# Designing a minibinder for a Sel1 repeat protein from Fretibacterium

Target sequence: MEKDPMEDDLFAEPSGDGGNEAPDLEALLAAAGGGDAGAQYRLGRMFSNGRGVAQDAAEAARWYRAAAEQGEPNAQLCLGVLYENGQGVGRDVAEAARWYRAAAEGGSARAQFYLADMYVYGCGVAPDEEQAARWYRASAEGGFMAAQCRLGWMSAHGRGAPQDDREAVRWWRLASEQGDPEATLCFSAMCASGRGIDQDGGLPQCGAGTEEGSW

Starting binder: MPEDIEEFLEIVEEAIERVEDIFEDFDDDDDDDDDDPFDDRNYYRLLYTYLDLLEFMHDVLVNDDGSAVTLERFREFVAEYEEELEREFERRRR

Structure prediction before any mutation:
């Protein structure tokens, strides 16, 4: 919504035949019915998108749940979003948080980011800034741009971890290199003010140039 | 402190209070109208991101670390966030 459209892409058709335009829908149904978690996940996406079948959020949720219970992390993430938005299931943010946690523990950087958000505002879990910072860090270390930007804010304000301008600059530089406009603003402001920046030892470069200390 | 920076700091301080009032209004509202930012993660993220940005801008400008170039960029971002916040309020009322 704000500046991160990647959530909208979660249900979008993946490249290649991941959406499976049903070269054989019956084979996919048989594999999913036989317990193949990947097939169950793909079938859930087909019902979410209405590709090869009529769009049906409740049916999507059922297939995502079957895959999610087997540990398929993409299905866990998708099921969490359905519960958070009340799509095909009754809205239930506590249930959403449980599925996001499963996907986050499975290494999904996007799920780690969503779970961290929920700890910040106490949605589906009791608020806990230290837990939020740990999950944002896992997500940011996985390269998730929004988490890098958020971790920059938390470092700059001392939320969930000690205040540290150098850490904030480090994360904002990484997010800025991925095109995050807020991180670019914050990184530029820190460079202009000299906060978190010094001439020694290969600290983050400021400005558009690549030359040390020349900005 | 230059007057344009003082003027902008007042704008930022008022915006901070406005965001904080939004959080209080959602806490006080018990009707079936589900405006609770607790239940809308994207709206909540917008509010918290804006609050973080406002607090950062305030800190930079108060410490006299800002420049005229930085101030112009800050003004642009405040205008963009206020516009998006208004759009989100209108959407939630539907």
């Amino acid at each position: 919504m704000e500046k991160d459209p990647m959530e909208d892409d979660l249900f979008a058709e993946p490249s290649g035949d991941g959406g499976n335009e049903a070269p054989d829908l019956e084979a996919l149904l048989a594999a999913a019915g036989g317990g193949d978690a990947g097939a169950q996940y793909r079938l859930g996406r087909m019902f979410s998108n209405g590709r090869g079948v009529a769009q049906d959020a409740a049916e999507a949720a059922r297939w995502y749940r079957a895959a999610a219970e087997q540990g398929e992390p993409n299905a866990q993430l998708c099921l969490g979003v359905l519960y958070e938005n009340g799509q095909g299931v009754g809205r239930d943010v506590a249930e959403a948080a449980r599925w996001y946690r499963a996907a986050a523990e499975g290494g999904s950087a996007r799920a780690q980011f969503y779970l961290a958000d929920m700890y910040v505002y106490g949605c589906g879990v009791a608020p806990d800034e230290e837990q939020a910072a740990r999950w944002y860090r896992a997500s940011a270390e996985g390269g998730f741009m929004a988490a890098q930007c958020r971790l920059g804010w938390m470092s700059a304000h001392g939320r969930g971890a000690p205040q540290d301008d150098r850490e904030a600059v480090r994360w904002w530089r990484l997010a800025s290199e991925q095109g995050d406009p807020e991180a670019t603003l914050c990184f530029s402001a820190m460079c202009a003010s000299g906060r978190g920046i010094d001439q020694d030892g290969g600290l983050p470069q400021c400005g558009a140039g690549t030359e040390e200390g020349s900005w | 402190m230059p007057e344009d920076i003082e003027e902008f700091l007042e704008i930022v301080e008022e915006a901070i209070e406005r965001v904080e009032d939004i959080f209080e209004d959602f806490d006080d509202d018990d009707d079936d109208d589900d405006d609770d930012p607790f239940d809308d993660r994207n709206y909540y993220r917008l509010l918290y991101t804006y609050l973080d940005l406002l607090e950062f801008m305030h800190d930079v400008l108060v410490n006299d670390d800002g420049s005229a170039v930085t101030l112009e960029r800050f003004r642009e971002f405040v205008a963009e966030y206020e516009e998006e916040l208004e759009r989100e309020f209108e959407r939630r009322r539907r």

Every structure and every change in binding described here is a prediction, and none has been measured.

## Along binder helices 2 and 3

What happens when R41V, F77E and E88A are made together? The trio is predicted to be very damaging, and no reliable bound structure emerges. In the parent, the best design so far, Arg41 forms salt bridges with target Glu7, Glu84 and Asp117, while Phe77 rests on target Pro181, Glu182 and Leu185. Glu88 has no steady contact, so the first two mutations are the likelier causes.

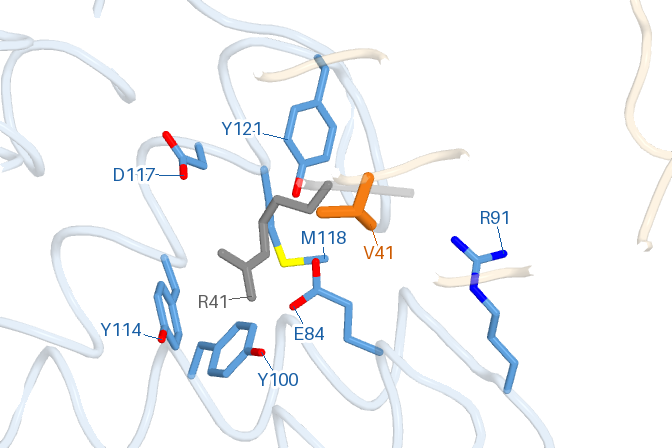
R41V near target Glu84, Asp117 and Tyr121, with the old side chain gray, the new one orange and target residues blue. In every panel, a dashed line is a polar contact in that particular model; the description keeps to bonds found in a majority of the models.

Does F56Y, in helix 2, change much? It is predicted to be severely harmful, leaving the binder's position uncertain. Binder Phe56 lies against target Trp153, Trp172, Cys186, Ala189 and Met190. This nonpolar pocket probably offers neither room nor a partner for tyrosine's hydroxyl.

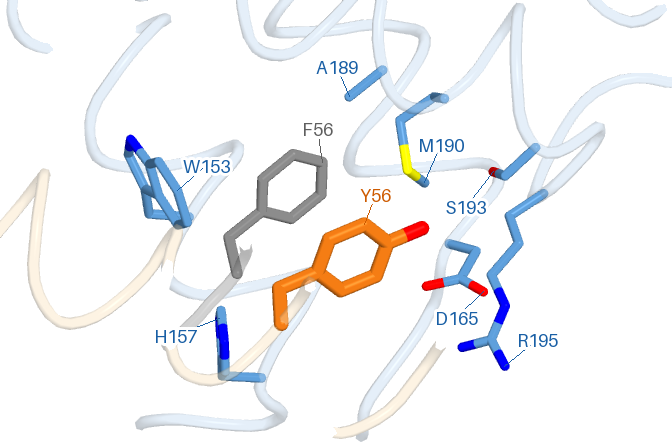
F56Y beside target Trp153, Ala189 and Met190.

What about R45T, D52L and F56W? Together they are predicted to be highly damaging, with no trustworthy complex. The binder gives up the salt bridges from Arg45 to target Asp117 and from Asp52 to target Arg150 and Arg159. Tryptophan may also crowd the pocket, but the three effects cannot be separated.

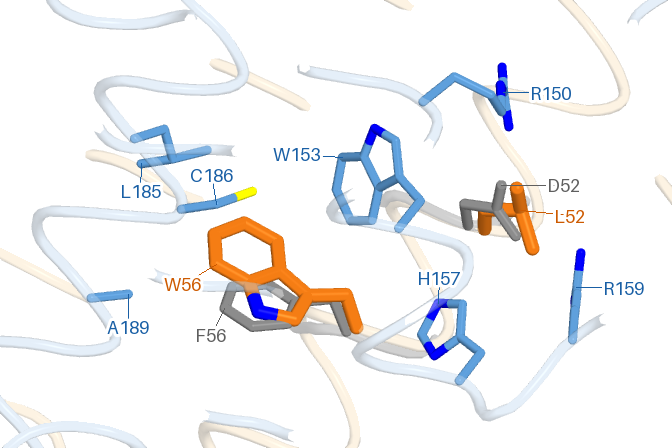
F56W and D52L laid onto the parent's pose, near target Arg150, Trp153 and Ala189.

How does F74V fare in helix 3? This mutation is predicted to be very harmful, and the binder finds no convincing placement. Its Phe74 covers target Leu185 and Ala189. Valine is also hydrophobic, but probably too short to reach them.

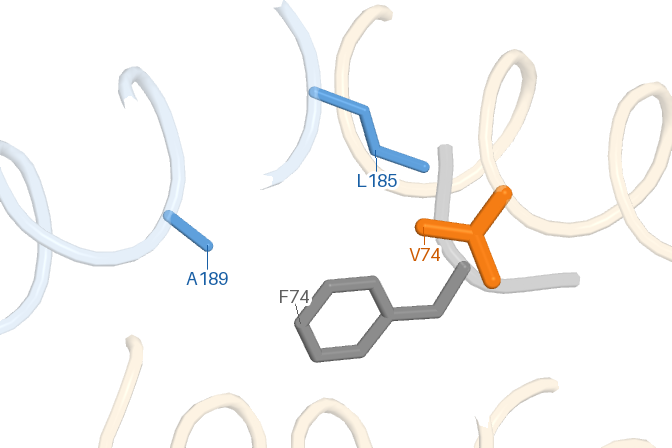
F74V opposite target Leu185 and Ala189.

And Y81D, further along that helix? It is predicted to be strongly damaging, again without a dependable structure. Binder Tyr81 both leans on and hydrogen-bonds to target Glu182. Aspartate removes the ring and likely puts a negative charge near that glutamate.

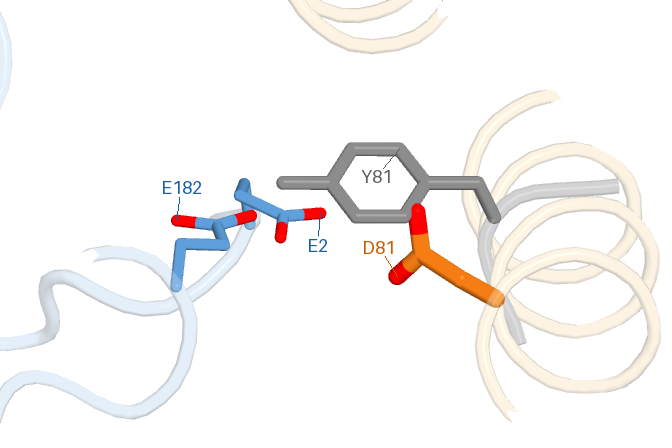
Y81D laid onto the parent's pose, with target Glu2 and Glu182.

## The start of helix 2

What does D40L do? It is predicted to be harmful. Binder Asp40 only grazes target Arg91, and leucine makes no lasting contact. Nearby, binder Asp39 loses a backbone hydrogen bond to that arginine, and binder Arg41 stops packing against target Tyr114 and Asp117, so the cost may be indirect.

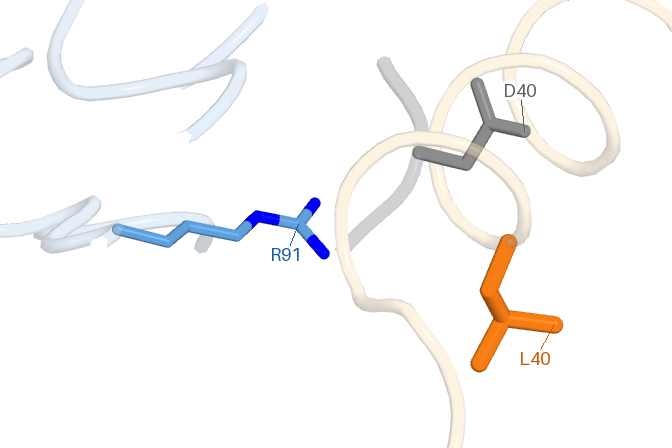
D40L next to target Arg91.

How do R41N, Y44V and T49Y work together? The set is predicted to be damaging. As the binder shifts, Asn41 keeps none of the arginine's salt bridges, and Val44 lacks the tyrosine's contact with target Tyr121. Binder Tyr49 hydrogen-bonds to target Asp117 and lies against target Arg150, apparently without making up the difference.

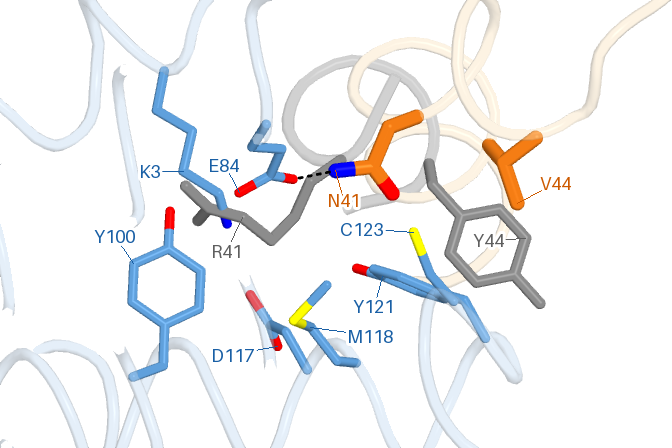
R41N and Y44V near target Glu84, Asp117 and Tyr121.

What comes of D40S, R41Q and R45N? They are predicted to be severely damaging, and the modelled complex is unreliable. Both binder arginines had paired with target Asp117, and neutral amides cannot form salt bridges. This suggests the acidic patch favors positive charge, though neither arginine is tested alone.

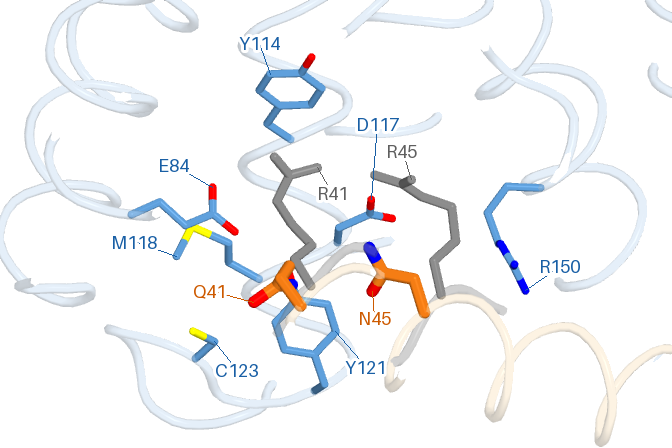
R41Q and R45N laid onto the parent's pose, near target Glu84, Tyr114 and Asp117.

What is the effect of Y44D by itself? It is predicted to be very harmful, with no clear binding arrangement. Binder Tyr44 packs against target Tyr121, and a short, charged aspartate is probably a poor substitute for that broad ring.

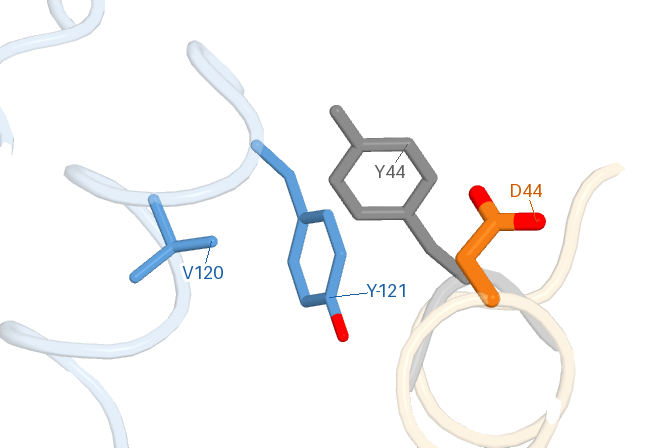
Y44D beside target Val120 and Tyr121.

## Around target Trp153

Does L53F make a difference? It is predicted to be harmless but no real improvement, so the parent stays. Binder Phe53 keeps the leucine's contact with target Trp153 and also reaches target Leu185. There seems to be room here, with little reward for filling it.

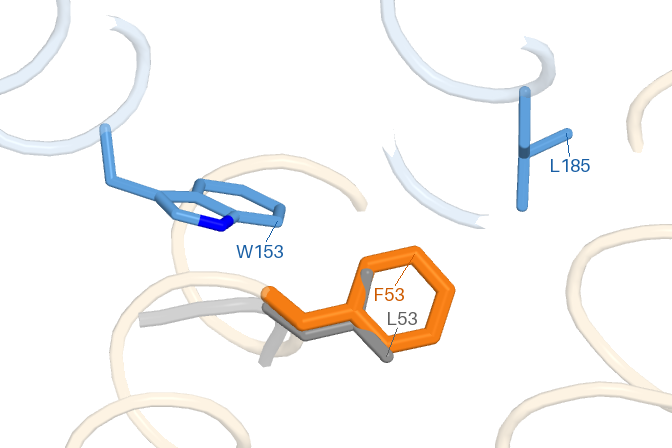
L53F with target Trp153 and Leu185.

What about its neighbor, D52M? This mutation is predicted to be highly advantageous, and it becomes the new parent. The binder's salt bridges from position 52 to target Arg150 and Arg159 disappear, while methionine lies against target Arg150 and Trp153. The binder shifts, bringing its Tyr48 onto target Arg150, Thr49 onto target Glu182 and Phe56 onto target His157, at the cost of some contacts near the start of helix 2.

A flexible, nonpolar chain may suit the tryptophan's surface better than a charge that must shed water. Leucine was tried here only alongside other mutations, so its own effect is unknown.

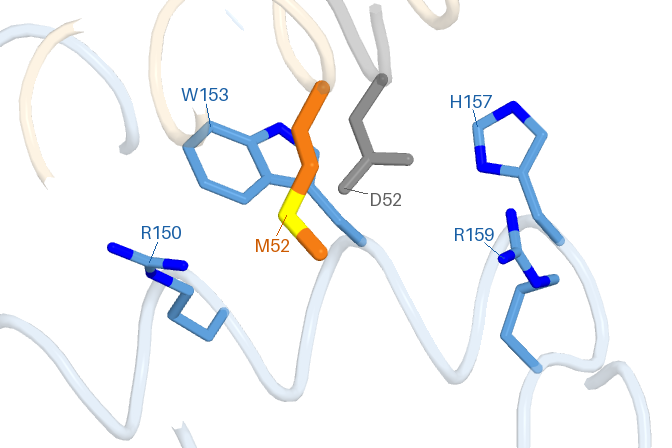
D52M among target Arg150, Trp153, His157 and Arg159.

How does this parent respond to F38R, E55L and R73E? The combination is predicted to be very damaging, and no credible complex forms. Binder Phe38 no longer has a steady contact in the parent, Glu55 only brushes target His157 and Arg159, and Arg73 skims target Leu185. Such light contacts do not explain the loss.

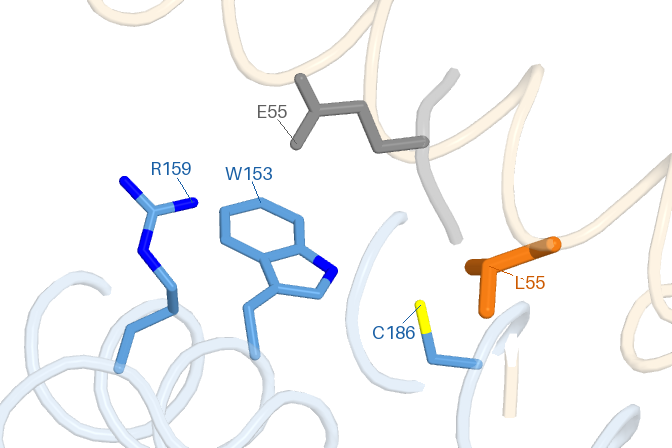
E55L laid onto the parent's pose, near target Trp153, Arg159 and Cys186.

What happens with D59G, late in helix 2? It is predicted to be strongly harmful. Binder Asp59 forms a salt bridge with target Arg195, whereas glycine makes no steady contact. Glycine may also loosen the helix that carries binder Phe56.

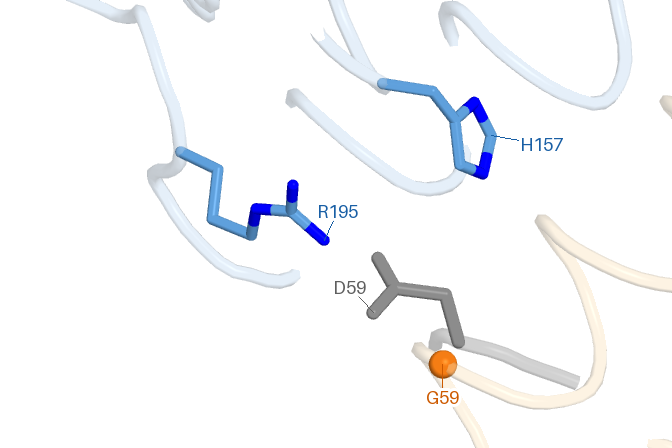
D59G near target His157 and Arg195.

## The rim of the interface

What do D25E, F38E and R73E bring? As a group they are predicted to be harmful. Binder position 25 still has no steady contact, Glu38 just brushes target Asn85 and Gln87, and Glu73 settles on target Leu185. Binder Arg41 and Thr49 each lose a packing contact. The added negative charge may be unwelcome near the target's acidic patch, but no single cause is isolated.

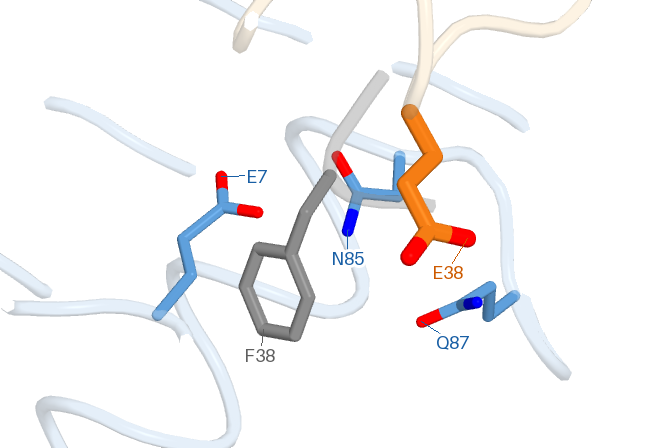
F38E near target Glu7, Asn85 and Gln87, with the old binder laid onto the new pose.

And R73H, E84D and E88I, all in binder helix 3? These are predicted to be very damaging. Binder His73 meets target Trp215, Asp84 hydrogen-bonds to the backbone of target Met1 instead of packing against that residue, and Ile88 loses a faint contact with target Lys3. These modest changes leave the size of the drop unexplained.

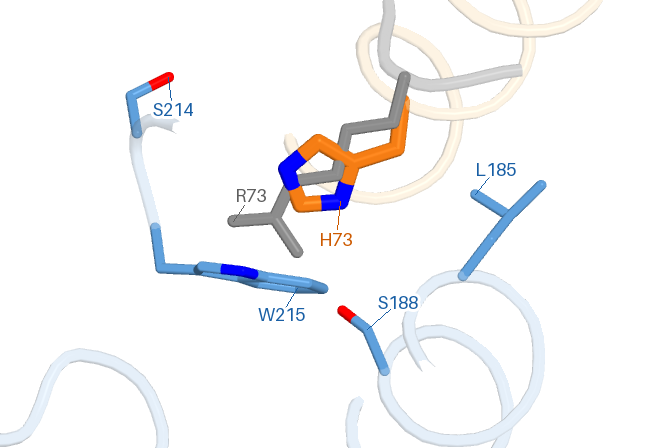
R73H near target Leu185 and Trp215.

Does D64Y, in a binder loop, matter? It is predicted to be tolerated, with about the same result as the parent, which is kept. Binder Asp64 touches target Ser193 and tyrosine makes no steady contact, so that touch appears dispensable.

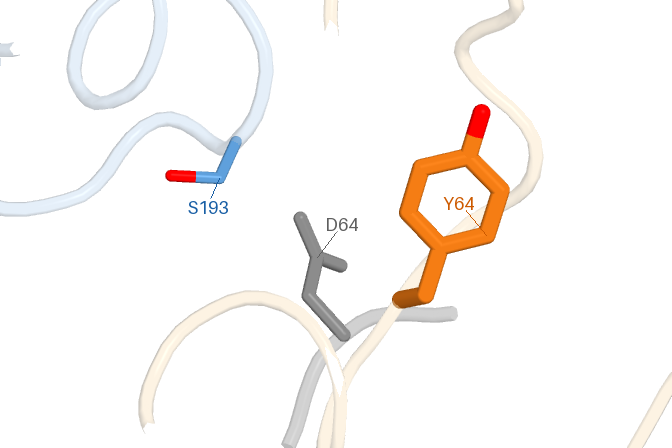
D64Y beside target Ser193.

What results from F38R, Y44W and G66I? The three are predicted to be helpful and are carried forward. Binder Arg38 forms a salt bridge with target Asp8 and rests on target Asn85. Binder Trp44 spreads over target Asp117, Val120 and Tyr121, while Ile66, in the loop, has no steady contact. Binder Phe26 also reaches target Tyr121 as binder Tyr48 leaves it.

The added charge pair and broader ring are plausible reasons, but neither is tested alone, and F38R also appeared in a very damaging combination.

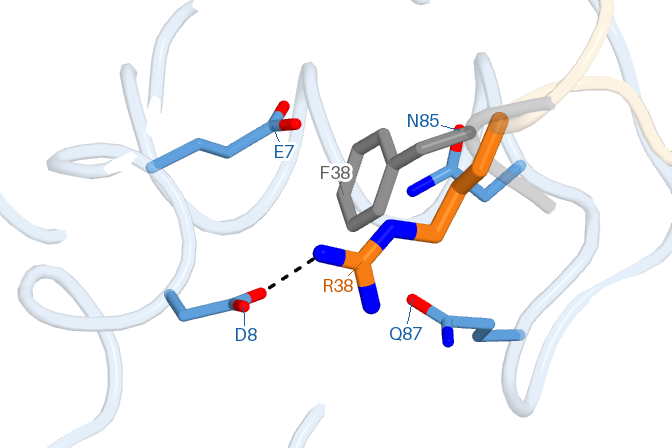
F38R near target Glu7, Asp8 and Asn85, with the old binder laid onto the new pose.

## What this target wants from a binder

The best design carries F38R, Y44W, D52M and G66I. It is predicted to bind far better than the start, and its modelled interface is well defined.

Final binder: MPEDIEEFLEIVEEAIERVEDIFEDFDDDDDDDDDDPRDDRNYWRLLYTYLMLLEFMHDVLVNDDISAVTLERFREFVAEYEEELEREFERRRR

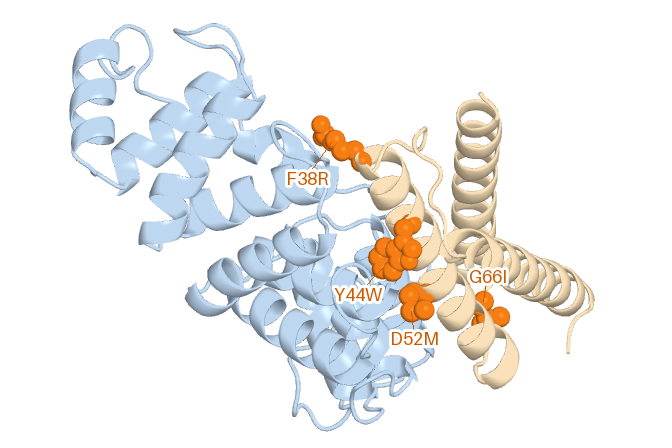
The final complex, with the target pale blue, the binder pale orange and side chains that differ from the start as orange spheres.

The predictions favor a hydrophobic center: binder Met52 on target Trp153, binder Phe56 in the pocket by target Trp172 and Met190, and binder Phe74 on target Leu185 and Ala189. They also favor large aromatics at binder position 44, against target Tyr121, and position 81, against target Glu182. Binder Phe77 extends this surface, though it was never changed alone.

Around that center, they favor complementary charges: binder Asp59 for target Arg195 and, on evidence from combined mutations, binder Arg41, Arg45 and possibly Arg38 for the target's acidic patch. Binder positions 53 and 64 each accept an aromatic replacement without clear gain.

They argue against tyrosine at binder position 56, valine at 74, aspartate at 44 or 81, glycine at 59 and leucine at 40. A salt bridge is not always worth keeping, either: the largest predicted gain comes from trading two of them for methionine's packing at binder position 52.